The target is a short-chain dehydrogenase from Bacillales.

Target sequence: MKTFIITGASKGLGAALAEQCLEKGFRCILVARTFVSKSNDKEVENNEDLTFVTADLTETNHLERVMDDIISHFNNDEDELYFINNAGMVEPIKRIGELDPEVFILHAKLNYLAPAILMDTFLKRTKGYKNKKVVVNISSGAAKNPYEGWGAYCSSKAGLEMYTRVAGAEQLREENPAYVISFSPGVMDTNMQKVIRSANETDFADSAKFHDYKEKGILRTPDFVANILLELLHEKELDNGKFYDIKELIT

Starting binder: DAEREQTRKINALIIRLYMQGVTDEDEMTALVRAEMRRRGDDPSEEKVRYHARRILNIFIPDDEASNQ

Computed backbone of the complex, before any changes:
Amino acid sequence: MKTFIITGASKGLGAALAEQCLEKGFRCILVARTFVSKSNDKEVENNEDLTFVTADLTETNHLERVMDDIISHFNNDEDELYFINNAGMVEPIKRIGELDPEVFILHAKLNYLAPAILMDTFLKRTKGYKNKKVVVNISSGAAKNPYEGWGAYCSSKAGLEMYTRVAGAEQLREENPAYVISFSPGVMDTNMQKVIRSANETDFADSAKFHDYKEKGILRTPDFVANILLELLHEKELDNGKFYDIKELIT
Amino acid sequence: DAEREQTRKINALIIRLYMQGVTDEDEMTALVRAEMRRRGDDPSEEKVRYHARRILNIFIPDDEASNQ
Repeated sequence: MKTFIITGASKGLGAALAEQCLEKGFRCILVARTFVSKSNDKEVENNEDLTFVTADLTETNHLERVMDDIISHFNNDEDELYFINNAGMVEPIKRIGELDPEVFILHAKLNYLAPAILMDTFLKRTKGYKNKKVVVNISSGAAKNPYEGWGAYCSSKAGLEMYTRVAGAEQLREENPAYVISFSPGVMDTNMQKVIRSANETDFADSAKFHDYKEKGILRTPDFVANILLELLHEKELDNGKFYDIKELIT
Repeated sequence: DAEREQTRKINALIIRLYMQGVTDEDEMTALVRAEMRRRGDDPSEEKVRYHARRILNIFIPDDEASNQ
């Protein structure tokens, strides 16, 4: 049996992964920032294969407790574990020298600190876990290439990419290693892509390029990208610390 | 277990329909039941509605683009 832990699970790639994992008969622990109001405490018994952890991942002092809540839903040592760090944001989209520090701090918390601390805590808490463990950090071409207006996004993704490589190298020395990888989904038709296209050209020089992607129908669906990622994760020869680009997986 | 498999299929359909823009609980419940019947299965309205309500309550507040 496989258990998938997915951050940013209520939309885009996260929701597509959850749908396909459930369709394949896997367990899902979905992490999302939401305000859930239940009308009463009387409810039908919950599905054991789908659970929810409500968390604001920018509350970085709570992330160890969030991981403990996630772990409380594990099915002993029987499942393969797949932890998908998918939550993220692209804001601020501003030239360096024009950033709002409060927005930049929020970005760094969500895109760098949260996945880094959650991965660290996951590895710490599962050190004695005997079945397969995989951490996937959802990455971007921005981890590898500069884009004017994406100083926050590029730096956070580059930082997380290096952290992924360090974790992968360290895991090679473990008796029961986790596999730690990055996955770049390419350009997807998502709310994040809408934010990118909504930036004016003064703040984001490549704005016209991203409008062109939409107009030409080049944007991949979250469903397609989720399928490719799940196919990759069936591979038993994952290279620890590797950056997997979807463009190299579909050719 | 057949009951668990049915529940997974229901939840997968709810998420898929949500991603296609279905956000009304009554509409969601009807569409999921119709599709399950087409697949040769007949879950109760109560079961389907419970899962639809639960997923929609968690997902819907999160549909806005972030502007800061």

All structures and effects on binding here are a model's predictions, presumably reasonable but not measured.

What happens when the binder takes R to N at position 8, N to M at position 11 and F to D at position 59?

Computed binding goes down sharply, so the starting design remains the current lead. Binder R8 had a salt bridge to target D49, N11 touched target L50, and F59 lay against target S10 and L30. The variant cannot be placed reliably. Putting a charge beside nonpolar L30 may be costly, but no replacement is tested alone.

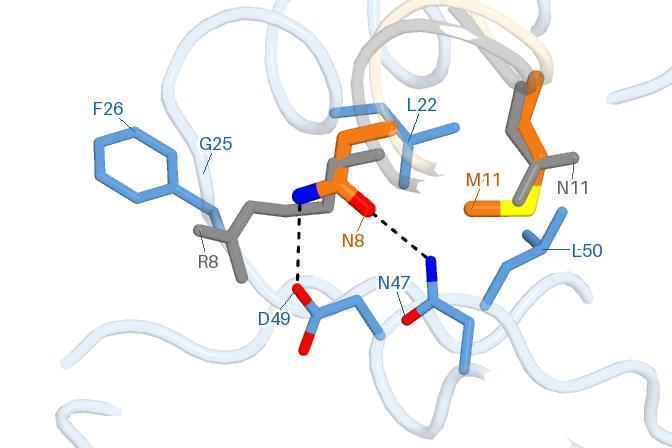
R to N at position 8 and N to M at position 11 near target D49 and L50, with old side chains gray, new ones orange and target residues blue. Only one of the repeated predictions is pictured each time, with dashes for its possible hydrogen bonds; some don't hold up in repeat predictions, and the text doesn't count them.

What does Y to A at position 50 do?

The predicted effect is neutral, and the replacement is not kept. The tyrosine, in the binder's third helix, rested on target E43 and V44, which alanine hardly reaches. The ring seems dispensable, perhaps because binder R54 now covers V44.

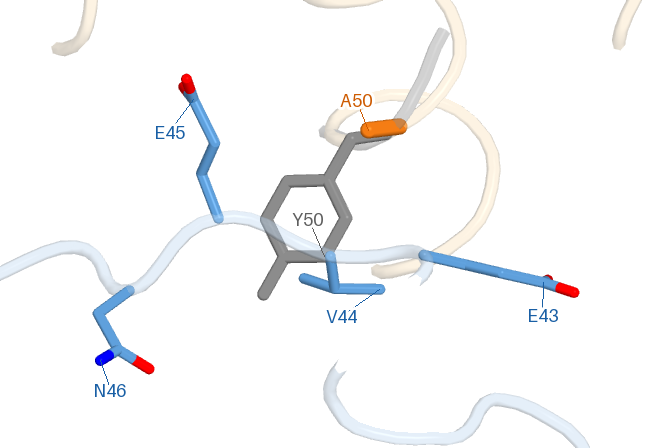
Y to A at position 50, beside target E43 and V44.

How does N to Y at position 11 fare?

It is predicted to strengthen binding, and this variant becomes the current lead. From the first helix, asparagine touched only target L50. Tyrosine also reaches target L22 and N47, hydrogen bonding to the latter. Covering the two leucines with a ring probably outweighs the contacts lost elsewhere.

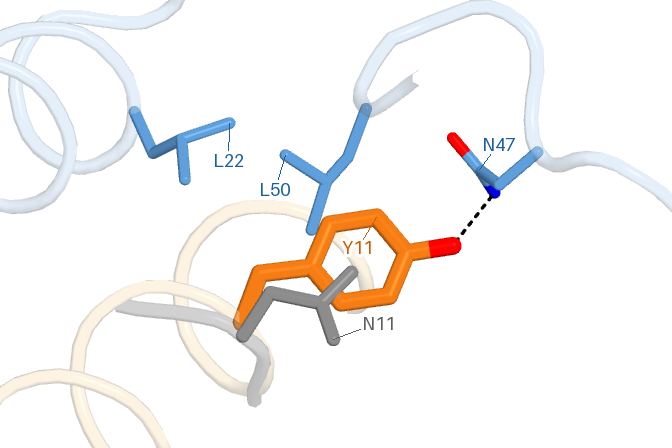
N to Y at position 11, among target L22, N47 and L50.

What follows from A to Y at position 12, M to L at position 19 and Y to H at position 50?

The variant is a much poorer predicted binder than the current lead. Binder Y12 still meets target E19, L22 and E23, binder L19 still meets target A15 and A16, and H50 settles against target V44. However, the binder shifts, and its K9 and R39 lose salt bridges to E23. Bulk at position 12 is one possible cause.

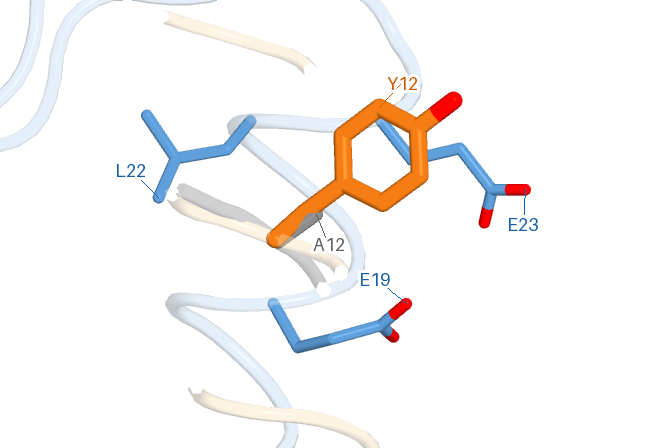
A to Y at position 12, facing target E19, L22 and E23.

How does binding respond to R to Y at position 4, R to Q at position 8 and Y to K at position 50?

The predicted effect is strongly negative. Both arginines formed salt bridges with target D49. Their successors still touch it and hydrogen bond to the target backbone at G25, while binder K50 pairs with target E45. These bonds apparently cannot make up for the positive charge removed around D49.

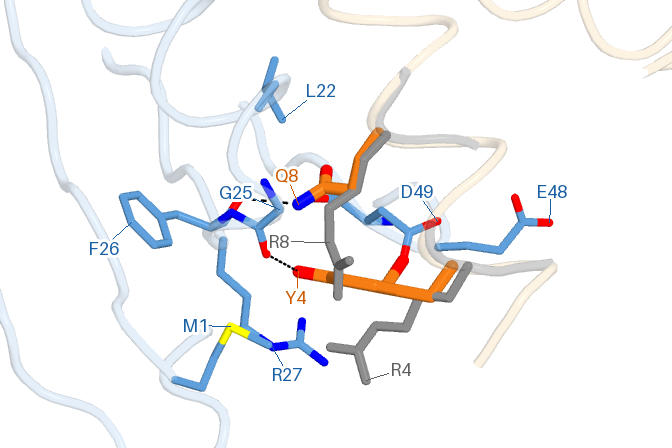
R to Q at position 8 and R to Y at position 4, near target G25, F26 and D49.

What about I to V at position 58, P to A at position 61 and S to D at position 66?

Computed binding goes up, making this the current lead. The binder shifts, with V58 keeping isoleucine's contact with target F52 and adding target T34. Positions 61 and 66 previously had no stable partners; now A61 touches T34 and D66 forms a salt bridge with target K11. Removing proline may also suit the helix, though the contributions cannot be separated.

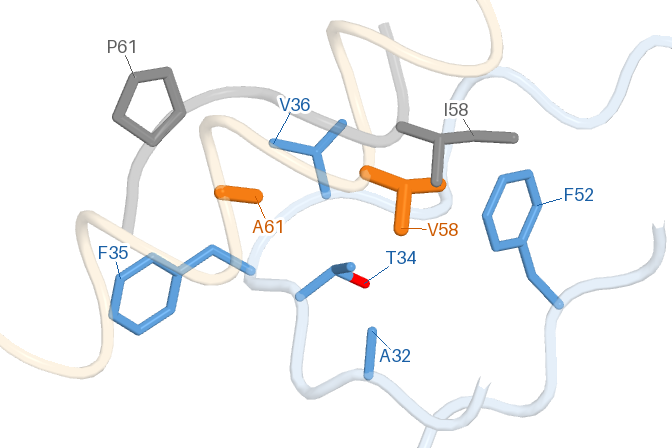
I to V at position 58 and P to A at position 61, near target T34 and F52.

What comes of R to Q at position 54, D to R at position 63 and E to V at position 64?

Together they are predicted to weaken binding. Binder R54 lay on target F52 and hydrogen bonded to the backbone of target L50, whereas glutamine turns to target E43 and V44. Positions 63 and 64 make little or no contact in either form, so losing R54 is the likelier cause.

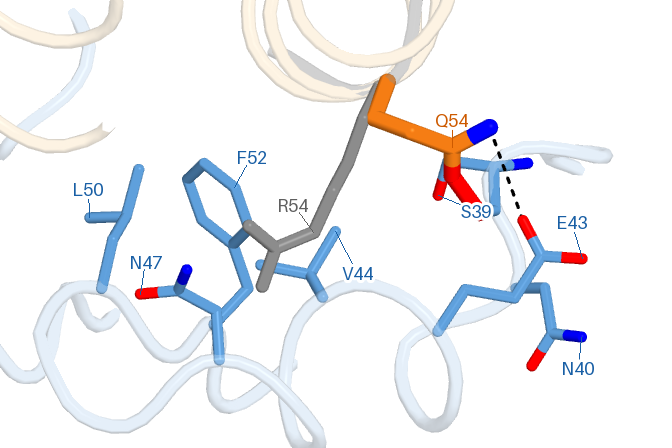
R to Q at position 54, with target E43, V44, L50 and F52.

Which way does binding move with A to I at position 12, F to Y at position 59 and E to R at position 64?

Computed binding drops steeply. Binder Y59 retains the ring's contacts and adds a hydrogen bond to the backbone of target A9, while position 64 stays unengaged. Binder I12 loses target E19, and binder R39 loses its salt bridge to target E23. Crowding at position 12 or burial of the new hydroxyl could be responsible.

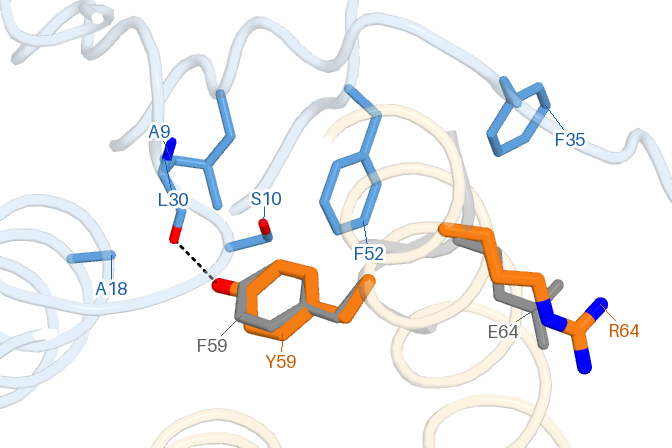
F to Y at position 59 and E to R at position 64, with target A9, L30 and F52.

What is the result of N to D at position 57, D to E at position 62 and A to L at position 65?

This is a better predicted binder and becomes the current lead. Binder E62 gives up aspartate's hydrogen bond to target S10 but gains a salt bridge with target R33 and hydrogen bonds to target T34, plausibly through its longer reach. Binder L65 rests on R33 as alanine did, and D57 only grazes T34. All three may contribute.

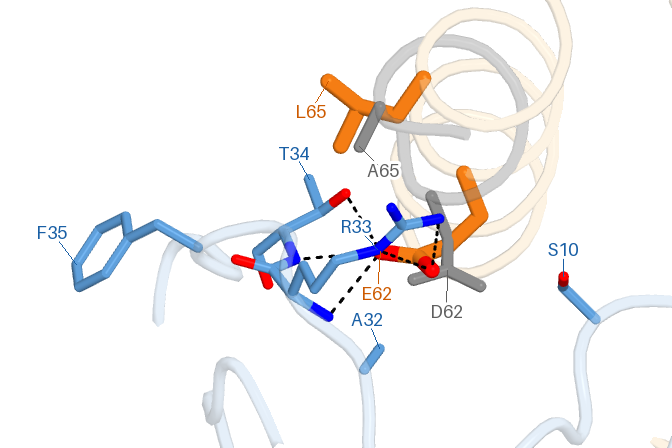
D to E at position 62 and A to L at position 65, beside target S10, R33 and T34.

Does D to S at position 41 change anything?

Predicted binding is essentially unchanged, and the current lead stays. In this binder loop, neither residue has a lasting contact with the target.

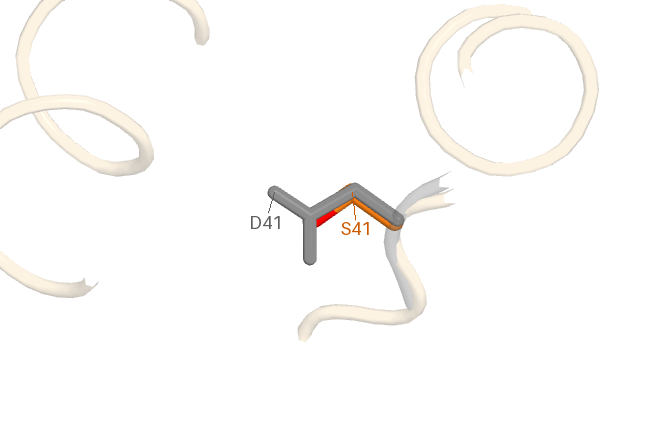
D to S at position 41, with no target residue near enough to draw.

How do Y to N at position 11, M to R at position 19 and D to S at position 66 play out?

Their predicted effect is negative. Binder N11 keeps target L50 but lets go of L22 and D49. Position 66 trades salt bridges with target K11 and R33 for a hydrogen bond to R33. Binder R19 adds salt bridges to target E19 and D223, which apparently do not compensate.

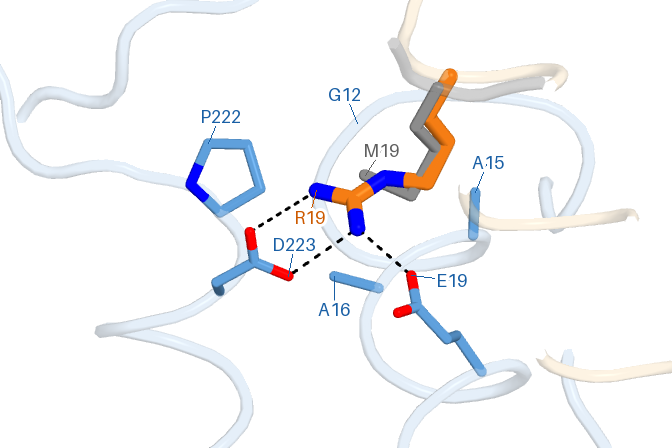
M to R at position 19, near target A15, A16, E19 and D223.

And Y to S at position 11, L to A at position 65 and D to S at position 66?

Computed binding goes down. Binder S11 scarcely reaches target L22 and L50, A65 only brushes target R33, and S66 again lacks the salt bridges. This variant and the previous one both remove Y11 and D66, suggesting that one or both matter.

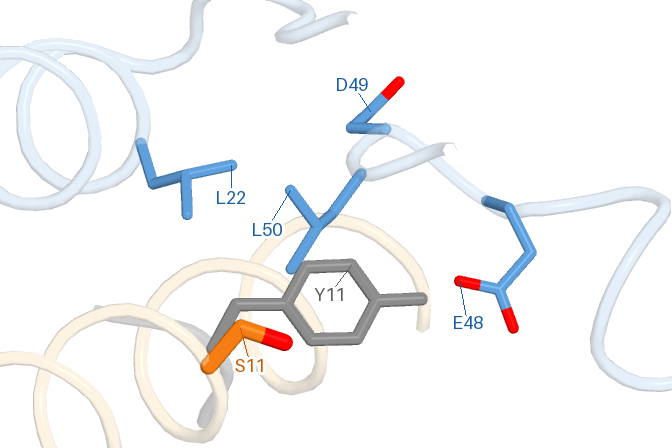
Y to S at position 11, beside target L22, D49 and L50.

What does R to D at position 8 do on its own?

It is predicted to weaken binding. Arginine touched target L22, hydrogen bonded to the backbone of target G25 and paired with target D49. Aspartate forfeits these interactions and sets its negative charge beside D49, which probably repels it.

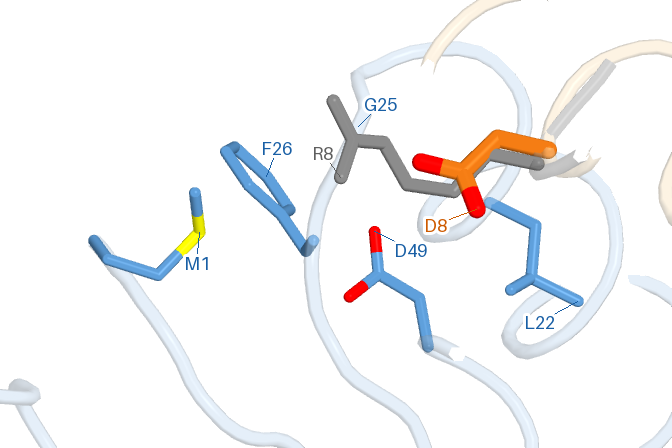
R to D at position 8, near target L22, G25 and D49.

How does M to Q at position 19 compare?

It gives a poorer predicted binder. Methionine covered target A15 and A16, while glutamine touches only A15. A polar amide is probably less suited to this small nonpolar patch.

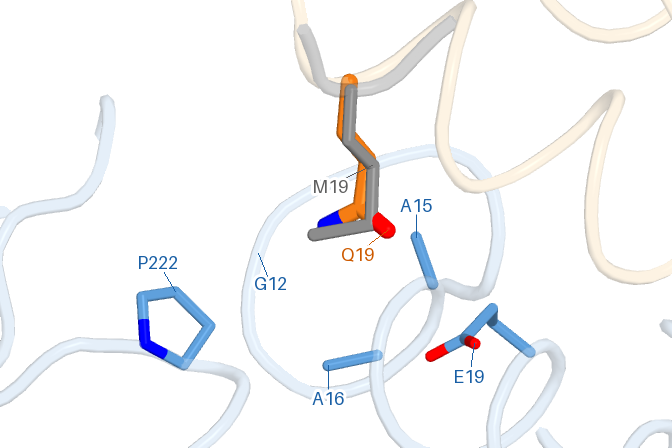
M to Q at position 19, facing target A15 and A16.

What happens with I to R at position 15, F to S at position 59 and E to L at position 62?

Binding is predicted to weaken greatly, and no dependable bound arrangement emerges. In the current lead, I15 sits on target A15, A18 and E19, F59 on target S10, L30 and F52, and E62 bonds to target R33 and T34. Each replacement swaps nonpolar for polar or the reverse, so any could be damaging.

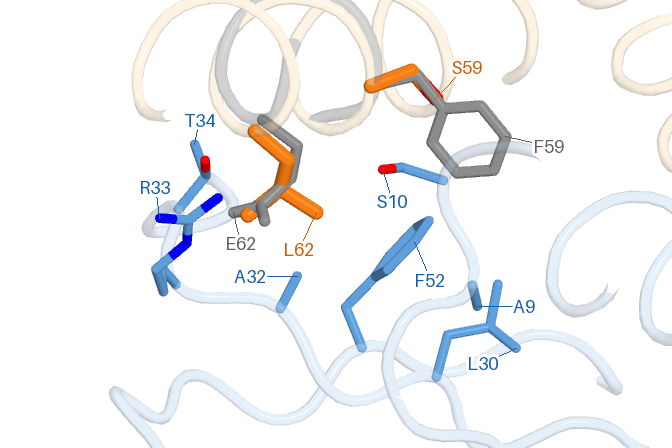
E to L at position 62 and F to S at position 59, overlaid on the earlier design's pose near target L30, R33 and F52.

What is the effect of M to V at position 19, V to L at position 58 and L to V at position 65?

The predicted effect is large and negative. Binder V19 loses target A16 and barely reaches A15. Binder L58 keeps target F52 but exchanges V36 for A32 and F35, while binder F59 loses F52. V65 still touches target R33. Shorter reach at 19 and crowding at 58 are both plausible causes.

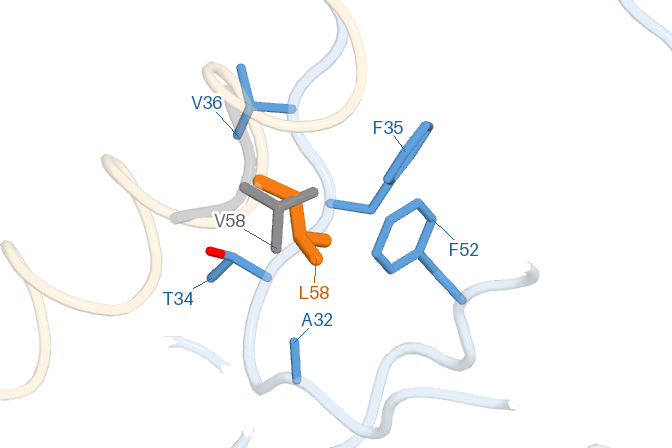
V to L at position 58, among target A32, F35, V36 and F52.

The best design overall is a far better predicted binder than the start. It carries N to Y at position 11, N to D at 57, I to V at 58, P to A at 61, D to E at 62, A to L at 65 and S to D at 66.

Final binder: DAEREQTRKIYALIIRLYMQGVTDEDEMTALVRAEMRRRGDDPSEEKVRYHARRILDVFIAEDELDNQ

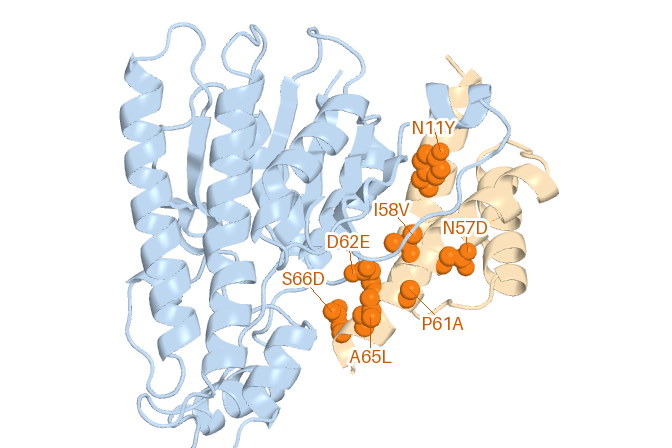
The final complex, with the target pale blue, the binder pale orange and side chains that differ from the start as orange spheres.

On the binder's first helix, the predictions favor arginine at 8 facing target D49, tyrosine at 11 over target L22 and L50, and methionine at 19 across target A15 and A16. Single replacements support all three. Combined replacements also suggest keeping arginine at 4, a small residue at 12 and a nonpolar one at 15.

On the third helix, the preferences rest on combined replacements. The predictions favor arginine at 54, compact valine at 58 and phenylalanine at 59 around target F52. Farther along, they favor alanine at 61, leucine at 65 and acidic residues at 62 and 66, facing target K11, R33 and T34. Binder positions 41 and 50 appear to matter little. The changes to avoid are negative charge at 8 and, less certainly, extra bulk at 12 or 58 and polar side chains at 15 or 59.